# Side-chain choices in a minibinder for a HicB-like antitoxin

The target was a bacterial protein containing a HicB-like antitoxin domain: MDIYYAIFSPDDDGWSVRFPDALSVNTCGETVEKSLEMAVDALSAIMVLGRKGREYEAPRPYVEIRKEAKQGELIFPVLPSEKAMDEYRPKKRINVMIPVDLLERVNEYVKTQEGLDRSRFICGAVERVLG

The starting design was a 94-residue minibinder: NNRYEPIWVRIVFEVDVEDERGKFRLKFIVFVYAPPRKKEEVLKKIKKFKRKVKKNFPYERVDLLGEYLKRFVRKELGEPELEIEVEVRVRRID

In silico complex, binder last:
């Protein structure tokens, strides 16, 4: 989970947003606050759907990014959102057989964890094994 | 030389609209195959489209908004063969 610096360029309708290290990604907003929301969303999309080395690169530090900003532009650190990334991931429904006692343990566990559901728990476990 | 070669540019924007049925958030996810140096011009035309949708939202034709955006951008850029794809997502927000 790496920070990417976004450059906000002022225009008549608010702000245009670009990422020097993800040149394939652009967004906009009418205010700084809305533009930051959109920047998080757009970065999250490219982290899920884009290919490293093609649609985005490894992020550079602030001192390098600031050199690419023009007078009047703003620079903000942006982190991808796990919620937004999950919303952009393609999903399919599948049928699987799970032992009833194991499924009951999963259901009990997810009830105790805020923001967790069965699908996210299972996907997380699979990712830990597959790397 | 990479600035002259086309890439798939992703442009994401939202428009909040309202009519007698309620308030809605439209998310447009636009994919345009264009050289990176044309990104600002493409973004300008998309912002113009955004303003038009905000003024005159035809909710009953949400399935056509993607086609409207593609036609608009192609016309405004004078590029009838521009490779452009659009996904539109609609969410009620009231």

The site centred on a target strand running from Val25 to Gly29. The binder's first strand paired with the backbone of target Ser24 and Asn26. On one side lay the target's helical residues Lys34, Met38, Asp41, Ala42 and Tyr88, while the binder's first helix reached target Leu23, Cys28 and the acidic loop residues Asp11, Asp13 and Glu30.

All structures and binding outcomes here were computed, and none was measured.

## 1. Binder positions 27 and 39

Threonine in place of Lys27, with serine in place of Lys39, was predicted to be deleterious relative to the starting design. Lys27 had formed a salt bridge with target Asp41 and a hydrogen bond with target Tyr88, while Lys39 had bonded to the backbone of target Leu23. Shorter side chains probably could not span these distances, though no reliable binding arrangement emerged.

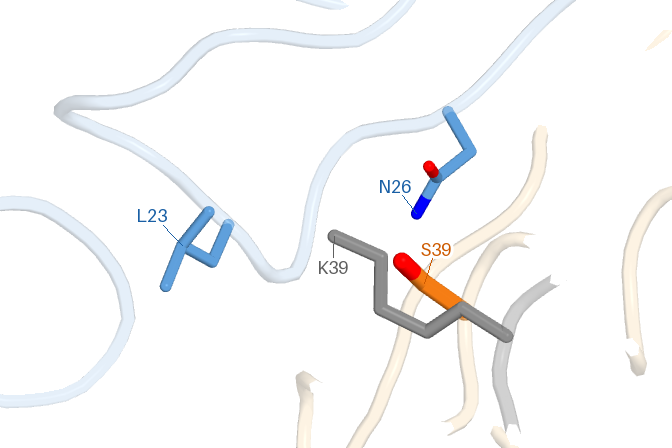
Serine (orange) in place of binder Lys39 (gray), with target Leu23 and Asn26 (blue). Throughout, dashed lines are the polar contacts of just the one model drawn; a bond that most other predictions lack is treated as absent in the text.

## 2. Binder positions 14 and 54

With glycine in place of Glu14 and histidine in place of Lys54, the modelled interface deteriorated sharply. The binder could not be placed with confidence. Glu14 had paired with target Lys34 and rested against target Met38, and Lys54 had paired with target Glu30. Lost charge pairing and glycine's poor fit in strands were both plausible causes.

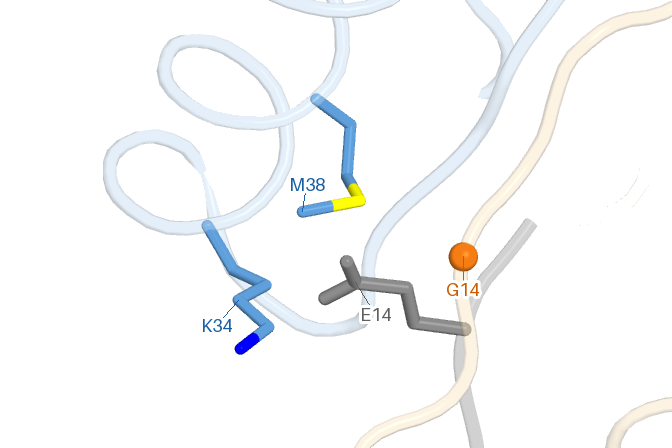
Glycine in place of binder Glu14, with target Lys34 and Met38.

## 3. Binder positions 25 and 27

Aspartate in place of Arg25 and histidine in place of Lys27 were expected to reduce affinity greatly. Arg25 had sat near the similarly charged target Lys34, so an acid might have suited it, yet no dependable complex resulted. Histidine, shorter than lysine and mostly uncharged, may have forfeited the salt bridge to target Asp41.

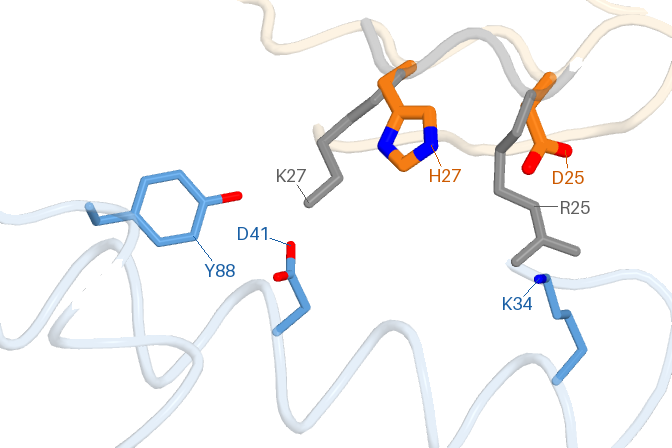
Aspartate in place of binder Arg25 and histidine in place of Lys27, with target Lys34, Asp41 and Tyr88.

## 4. Binder position 36

Leucine in place of Pro36 was predicted to be strongly beneficial, and this design became the current lead. Proline had made no consistent target contact, whereas leucine settled against target Leu23. Binder Arg10 and Leu43 also gained contacts with target Asn26, although binder Lys47 left target Cys28. Leucine probably helped through hydrophobic packing, and perhaps by steadying its helix.

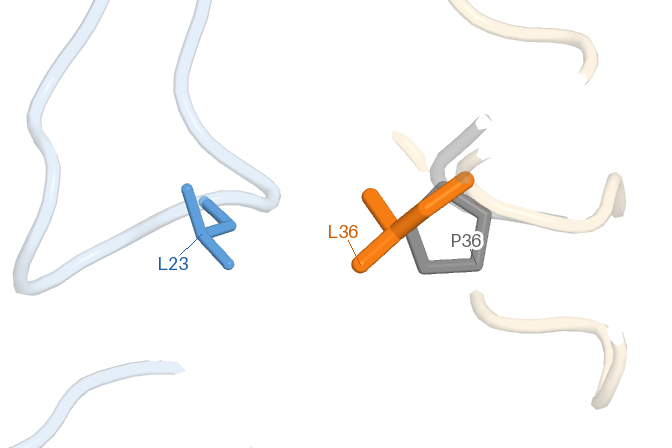
Leucine in place of binder Pro36, with target Leu23.

## 5. Binder positions 14 and 89

Asparagine in place of Glu14, with lysine in place of Arg89, was predicted to be severely damaging. The binding geometry became uncertain. Arg89 had only grazed target Glu87 and Tyr88, whereas Glu14 had offered target Lys34 a charge that asparagine lacks. Like design 2, this suggested a need for the acid without isolating it.

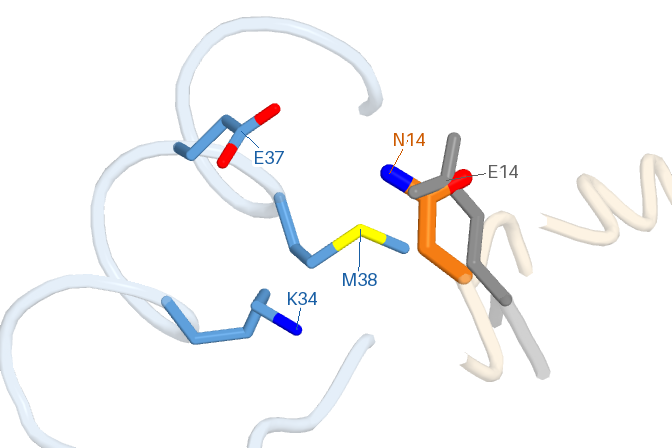
Asparagine in place of binder Glu14, with target Lys34, Glu37 and Met38.

## 6. Binder positions 12 and 50

With tyrosine in place of Val12 and arginine in place of Lys50, the modelled interface improved, and both mutations joined the current lead. Tyr12 kept the backbone hydrogen bonds to target Asn26 and Thr27 and laid its ring against target Ala42, Ala45 and Tyr88. Position 50 traded a salt bridge with target Glu30 for glancing contacts. The ring, filling space over the small alanines, seemed the likelier contributor.

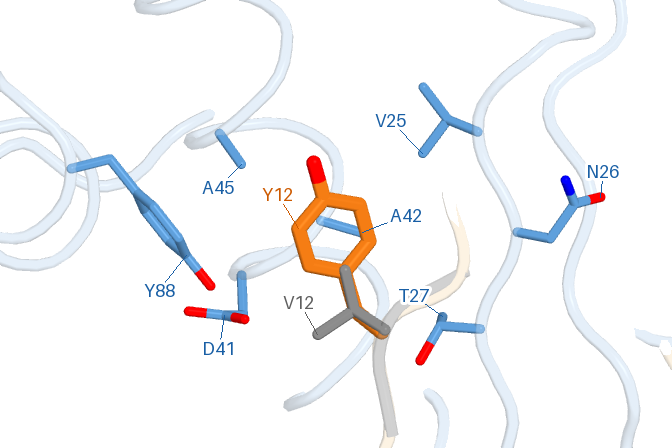
Tyrosine in place of binder Val12, with target Asn26, Thr27, Ala42, Ala45 and Tyr88.

## 7. Binder position 47

Glutamine in place of Lys47 was predicted to be neutral and was not kept. A salt bridge to target Asp11 and a hydrogen bond to target Ser16 disappeared. Glutamine only brushed target Cys28, against which binder Arg50 now packed. The lysine's polar contacts apparently brought little net benefit.

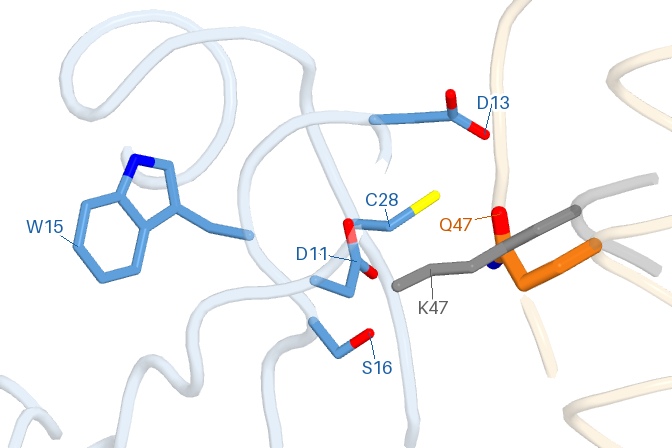
Glutamine in place of binder Lys47, with target Asp11, Ser16 and Cys28.

## 8. Binder positions 7 and 39

Tyrosine in place of Ile7 and leucine in place of Lys39 were expected to reduce affinity. Tyr7 kept contact with target Ser24 and added packing and a hydrogen bond at target Leu23. Leu39 still touched target Asn26 but lacked lysine's hydrogen bonds, and binder Tyr12, Leu36 and Leu43 lost packing. These losses may have outweighed the gains.

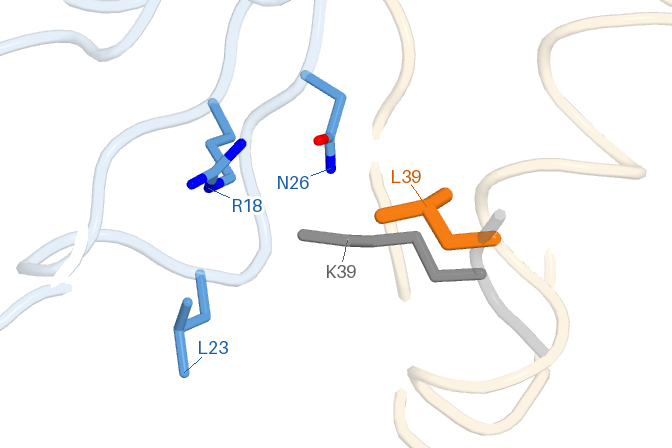
Leucine in place of binder Lys39, with target Arg18, Leu23 and Asn26.

## 9. Binder positions 25 and 89

With proline in place of Arg25 and lysine in place of Arg89, the modelled interface deteriorated badly. Neither new residue held a target contact. The binder shifted, separating its Ile7 from target Ser24 and its Arg10 from target Ile46 and Glu55. Proline lacks a backbone amide hydrogen and may have distorted the binder's second strand.

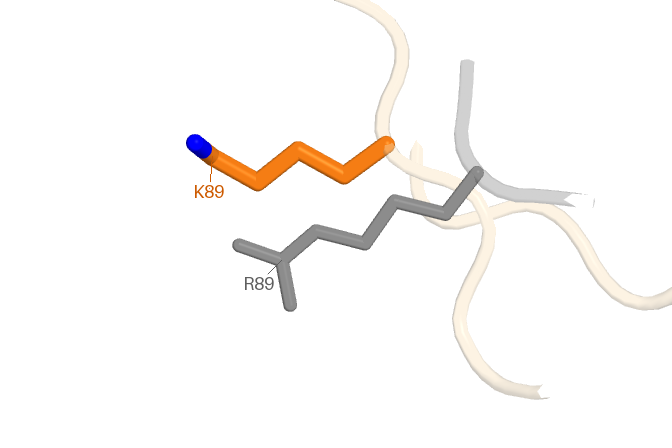
Lysine in place of binder Arg89, with the previous binder superimposed on the new pose.

## 10. Binder positions 11 and 47

Methionine in place of both Ile11 and Lys47 was predicted to be advantageous, and the design became the current lead. Ile11 had scarcely reached target Asn26, but Met11 lay across target Asn26, Thr27 and Cys28. Met47 exchanged lysine's polar contacts for packing against that cysteine, joined by binder Arg50. Together, the flexible nonpolar chains probably covered the target strand better.

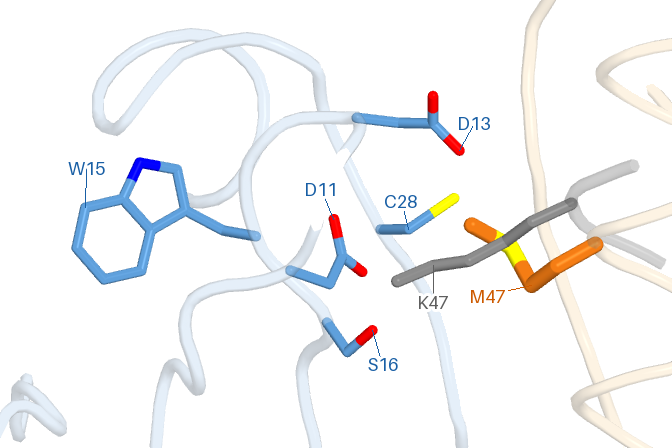
Methionine in place of binder Lys47, with target Asp11, Ser16 and Cys28.

## 11. Binder positions 10 and 39

Leucine in place of Arg10, with methionine in place of Lys39, was predicted to be highly deleterious. Leu10 preserved the backbone pairing and the contact with target Ile46. Met39, however, lost the hydrogen bonds to target Leu23 and Asn26, and binder Tyr12 slipped from target Ala45 and Tyr88 toward Met38. As in design 8, the missing donor at position 39 was a plausible cause.

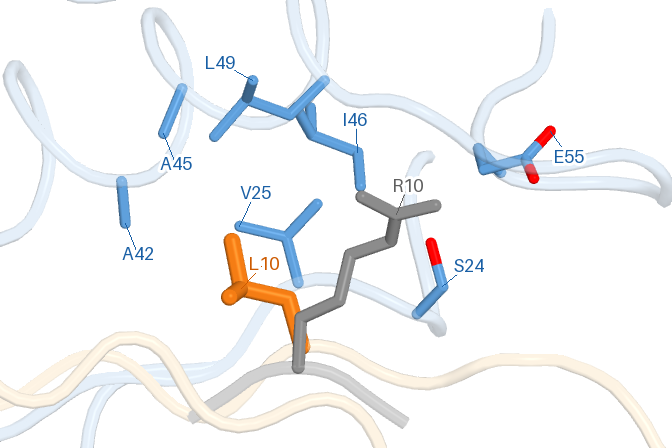
Leucine in place of binder Arg10, with target Ser24, Ile46, Leu49 and Glu55.

## 12. Binder positions 25 and 50

Glutamine in place of Arg25 and tyrosine in place of Arg50 were expected to reduce affinity substantially. Gln25 removed the like charge beside target Lys34 but hardly touched it, and Tyr50 lost contact with target Cys28. Binder Ile7, Arg10 and Met11 also lost contacts along the strand pairing. The local changes did not readily explain so large a decline.

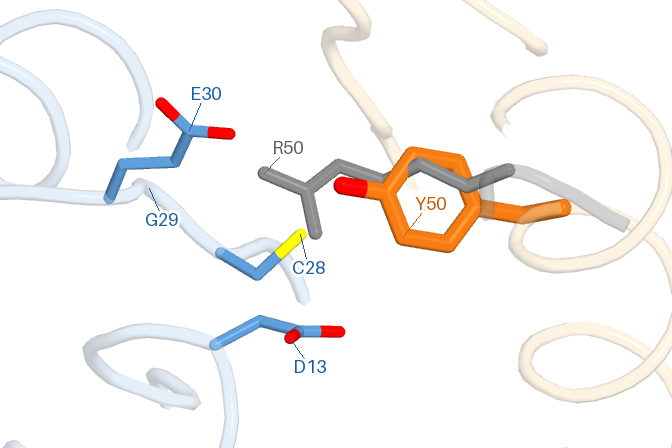
Tyrosine in place of binder Arg50, with target Asp13, Cys28, Gly29 and Glu30.

## 13. Binder positions 12 and 29

With asparagine in place of Tyr12 and valine in place of Ile29, the modelled interface deteriorated. Asn12 kept the backbone bonds and added hydrogen bonds to target Asp41 and Tyr88, and Val29 leaned on that tyrosine. These gains apparently could not replace the ring's packing over target Ala42, Ala45 and Tyr88.

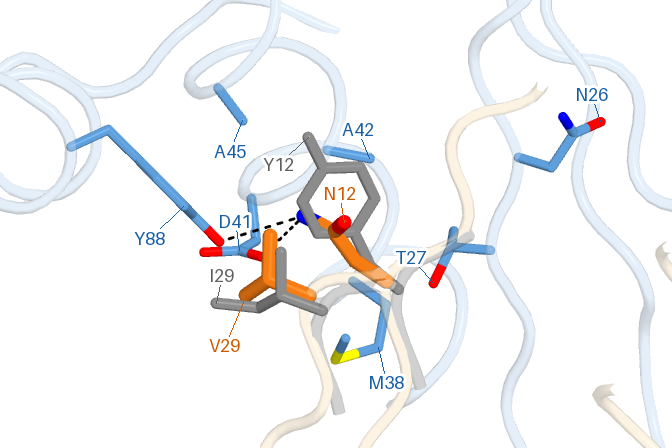
Asparagine in place of binder Tyr12 and valine in place of Ile29, with target Asp41, Ala42, Ala45 and Tyr88.

## 14. Binder positions 12 and 43

Phenylalanine in place of both Tyr12 and Leu43 was predicted to be tolerated, leaving the current lead unchanged. Phe12 reproduced tyrosine's contacts, suggesting that the hydroxyl was dispensable. Phe43 reached target Thr27 as well as Asn26, but gains and losses elsewhere were mixed, with binder Met11 no longer touching target Asn26.

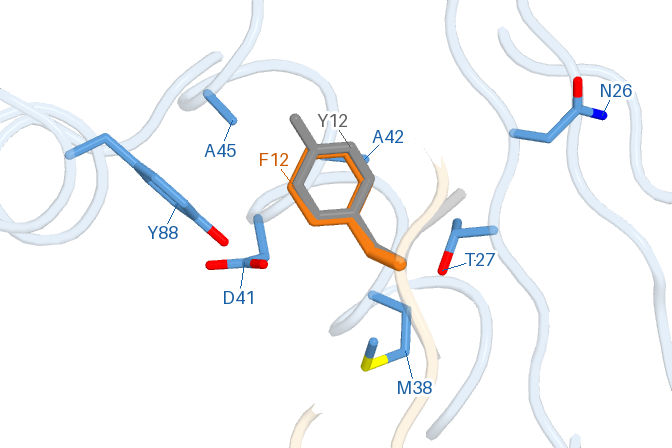
Phenylalanine in place of binder Tyr12, with target Ala42, Ala45 and Tyr88.

## 15. Binder positions 39 and 85

Arginine in place of Lys39 and leucine in place of Glu85 left predicted affinity about the same, and neither was retained. Arginine maintained the hydrogen bonds to target Asn26 and the Leu23 backbone, while position 85 had no stable target contact in either form. New contacts between binder residues 5 to 7 and target Arg54 brought no evident advantage.

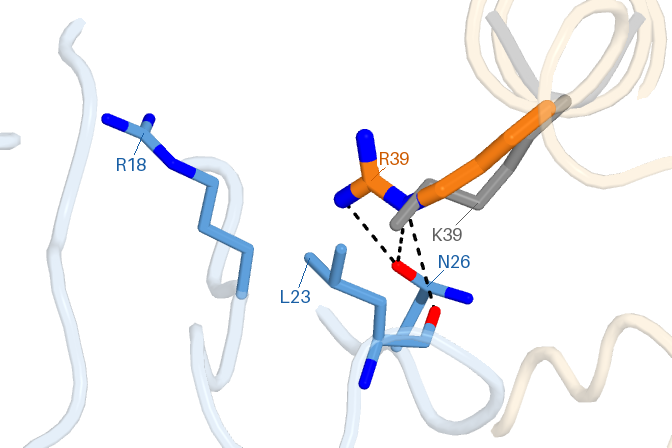
Arginine in place of binder Lys39, with target Arg18, Leu23 and Asn26.

## 16. Binder positions 39 and 54

Glutamine in place of Lys39, with asparagine in place of Lys54, was predicted to be neutral, so the current lead stood. Uncharged Gln39 still bonded to target Leu23 and Asn26, implying that reach and hydrogen bonding mattered more than charge. Asn54 gave up the salt bridge to target Glu30 at little apparent cost.

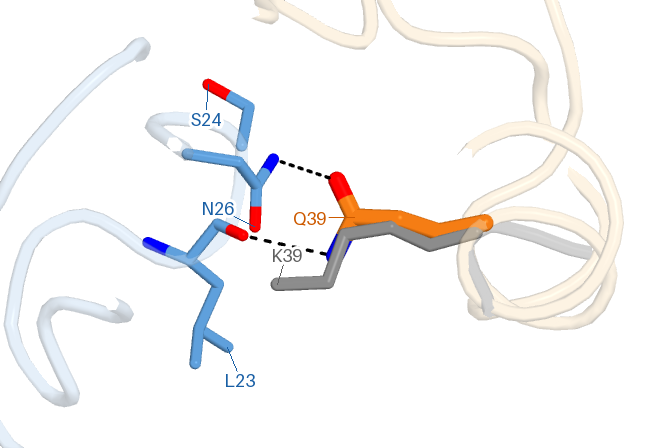
Glutamine in place of binder Lys39, with target Leu23, Ser24 and Asn26.

## 17. Binder positions 12 and 29

Phenylalanine in place of Tyr12 and glutamine in place of Ile29 were predicted to be tolerated but were not carried forward. Phe12 again covered target Ala42, Ala45 and Tyr88, and also reached target Val25. Position 29 only skimmed target Tyr88 before and after, which may explain why it accepted a polar residue.

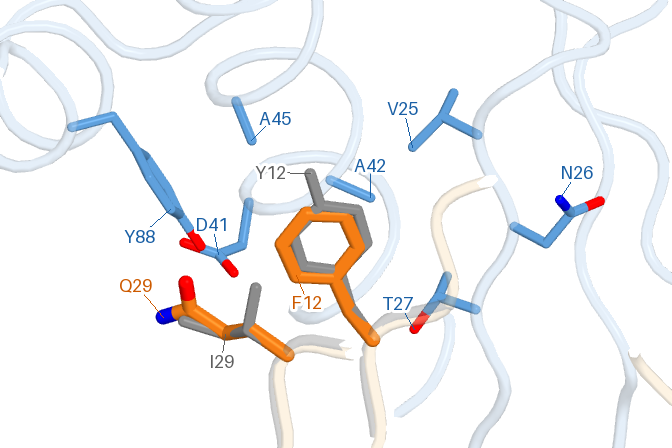
Phenylalanine in place of binder Tyr12 and glutamine in place of Ile29, with target Val25, Ala42, Ala45 and Tyr88.

## 18. Binder positions 47 and 51

With tyrosine in place of Met47 and lysine in place of Arg51, the modelled interface held about level, and the current lead remained. Tyr47 kept the packing against target Cys28 and added a hydrogen bond to target Ser16. Lys51 lost arginine's packing against target Asp13 but formed salt bridges with target Asp12 and Asp13. Each seemed to preserve its predecessor's main role.

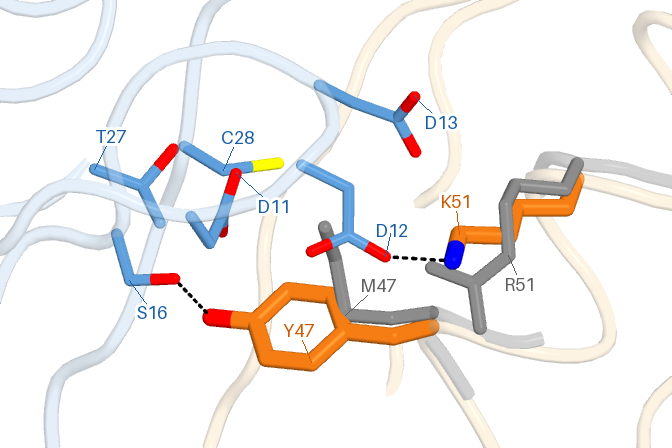
Tyrosine in place of binder Met47 and lysine in place of Arg51, with target Asp12, Asp13, Ser16 and Cys28.

## The overall lead and the target's preferences

Design 10 was the best overall, with a confidently modelled interface predicted to be far better than the starting one. It carried Leu36, Tyr12, Arg50, Met11 and Met47.

Its sequence was: NNRYEPIWVRMYFEVDVEDERGKFRLKFIVFVYAPLRKKEEVLKKIMKFRRKVKKNFPYERVDLLGEYLKRFVRKELGEPELEIEVEVRVRRID

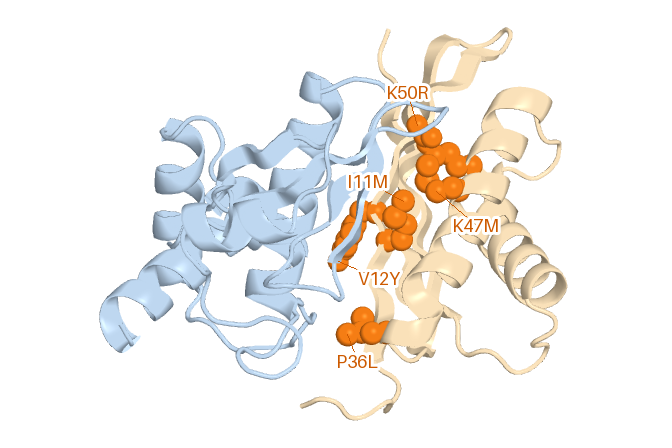
The whole final complex, with the target pale blue, the binder pale orange and side chains that differ from the start as orange spheres.

The predictions favored a binder that paired its backbone with the target at positions 10 and 12, then surrounded that pairing with close packing. Leucine at 36, against target Leu23, had the clearest support because it was introduced alone. Paired mutations pointed to an aromatic ring at 12 over target Ala42, Ala45 and Tyr88, and to methionine at 11 with methionine or tyrosine at 47 around target Cys28.

Among polar positions, the predictions favored a long hydrogen-bond donor at 39, whether lysine, arginine or glutamine. They also supported keeping glutamate at 14 for target Lys34 and lysine at 27 for target Asp41, though neither was changed alone. Position 51 accepted either lysine or arginine, and the charge at 54 appeared dispensable.

The changes to avoid, by these predictions, were short or nonpolar side chains at 39, a small polar residue at 12, and loss of charge at 14 or 27. Replacing binder Arg25 also called for caution: despite its nearness to target Lys34, every design that altered it fared much worse, always alongside a second mutation.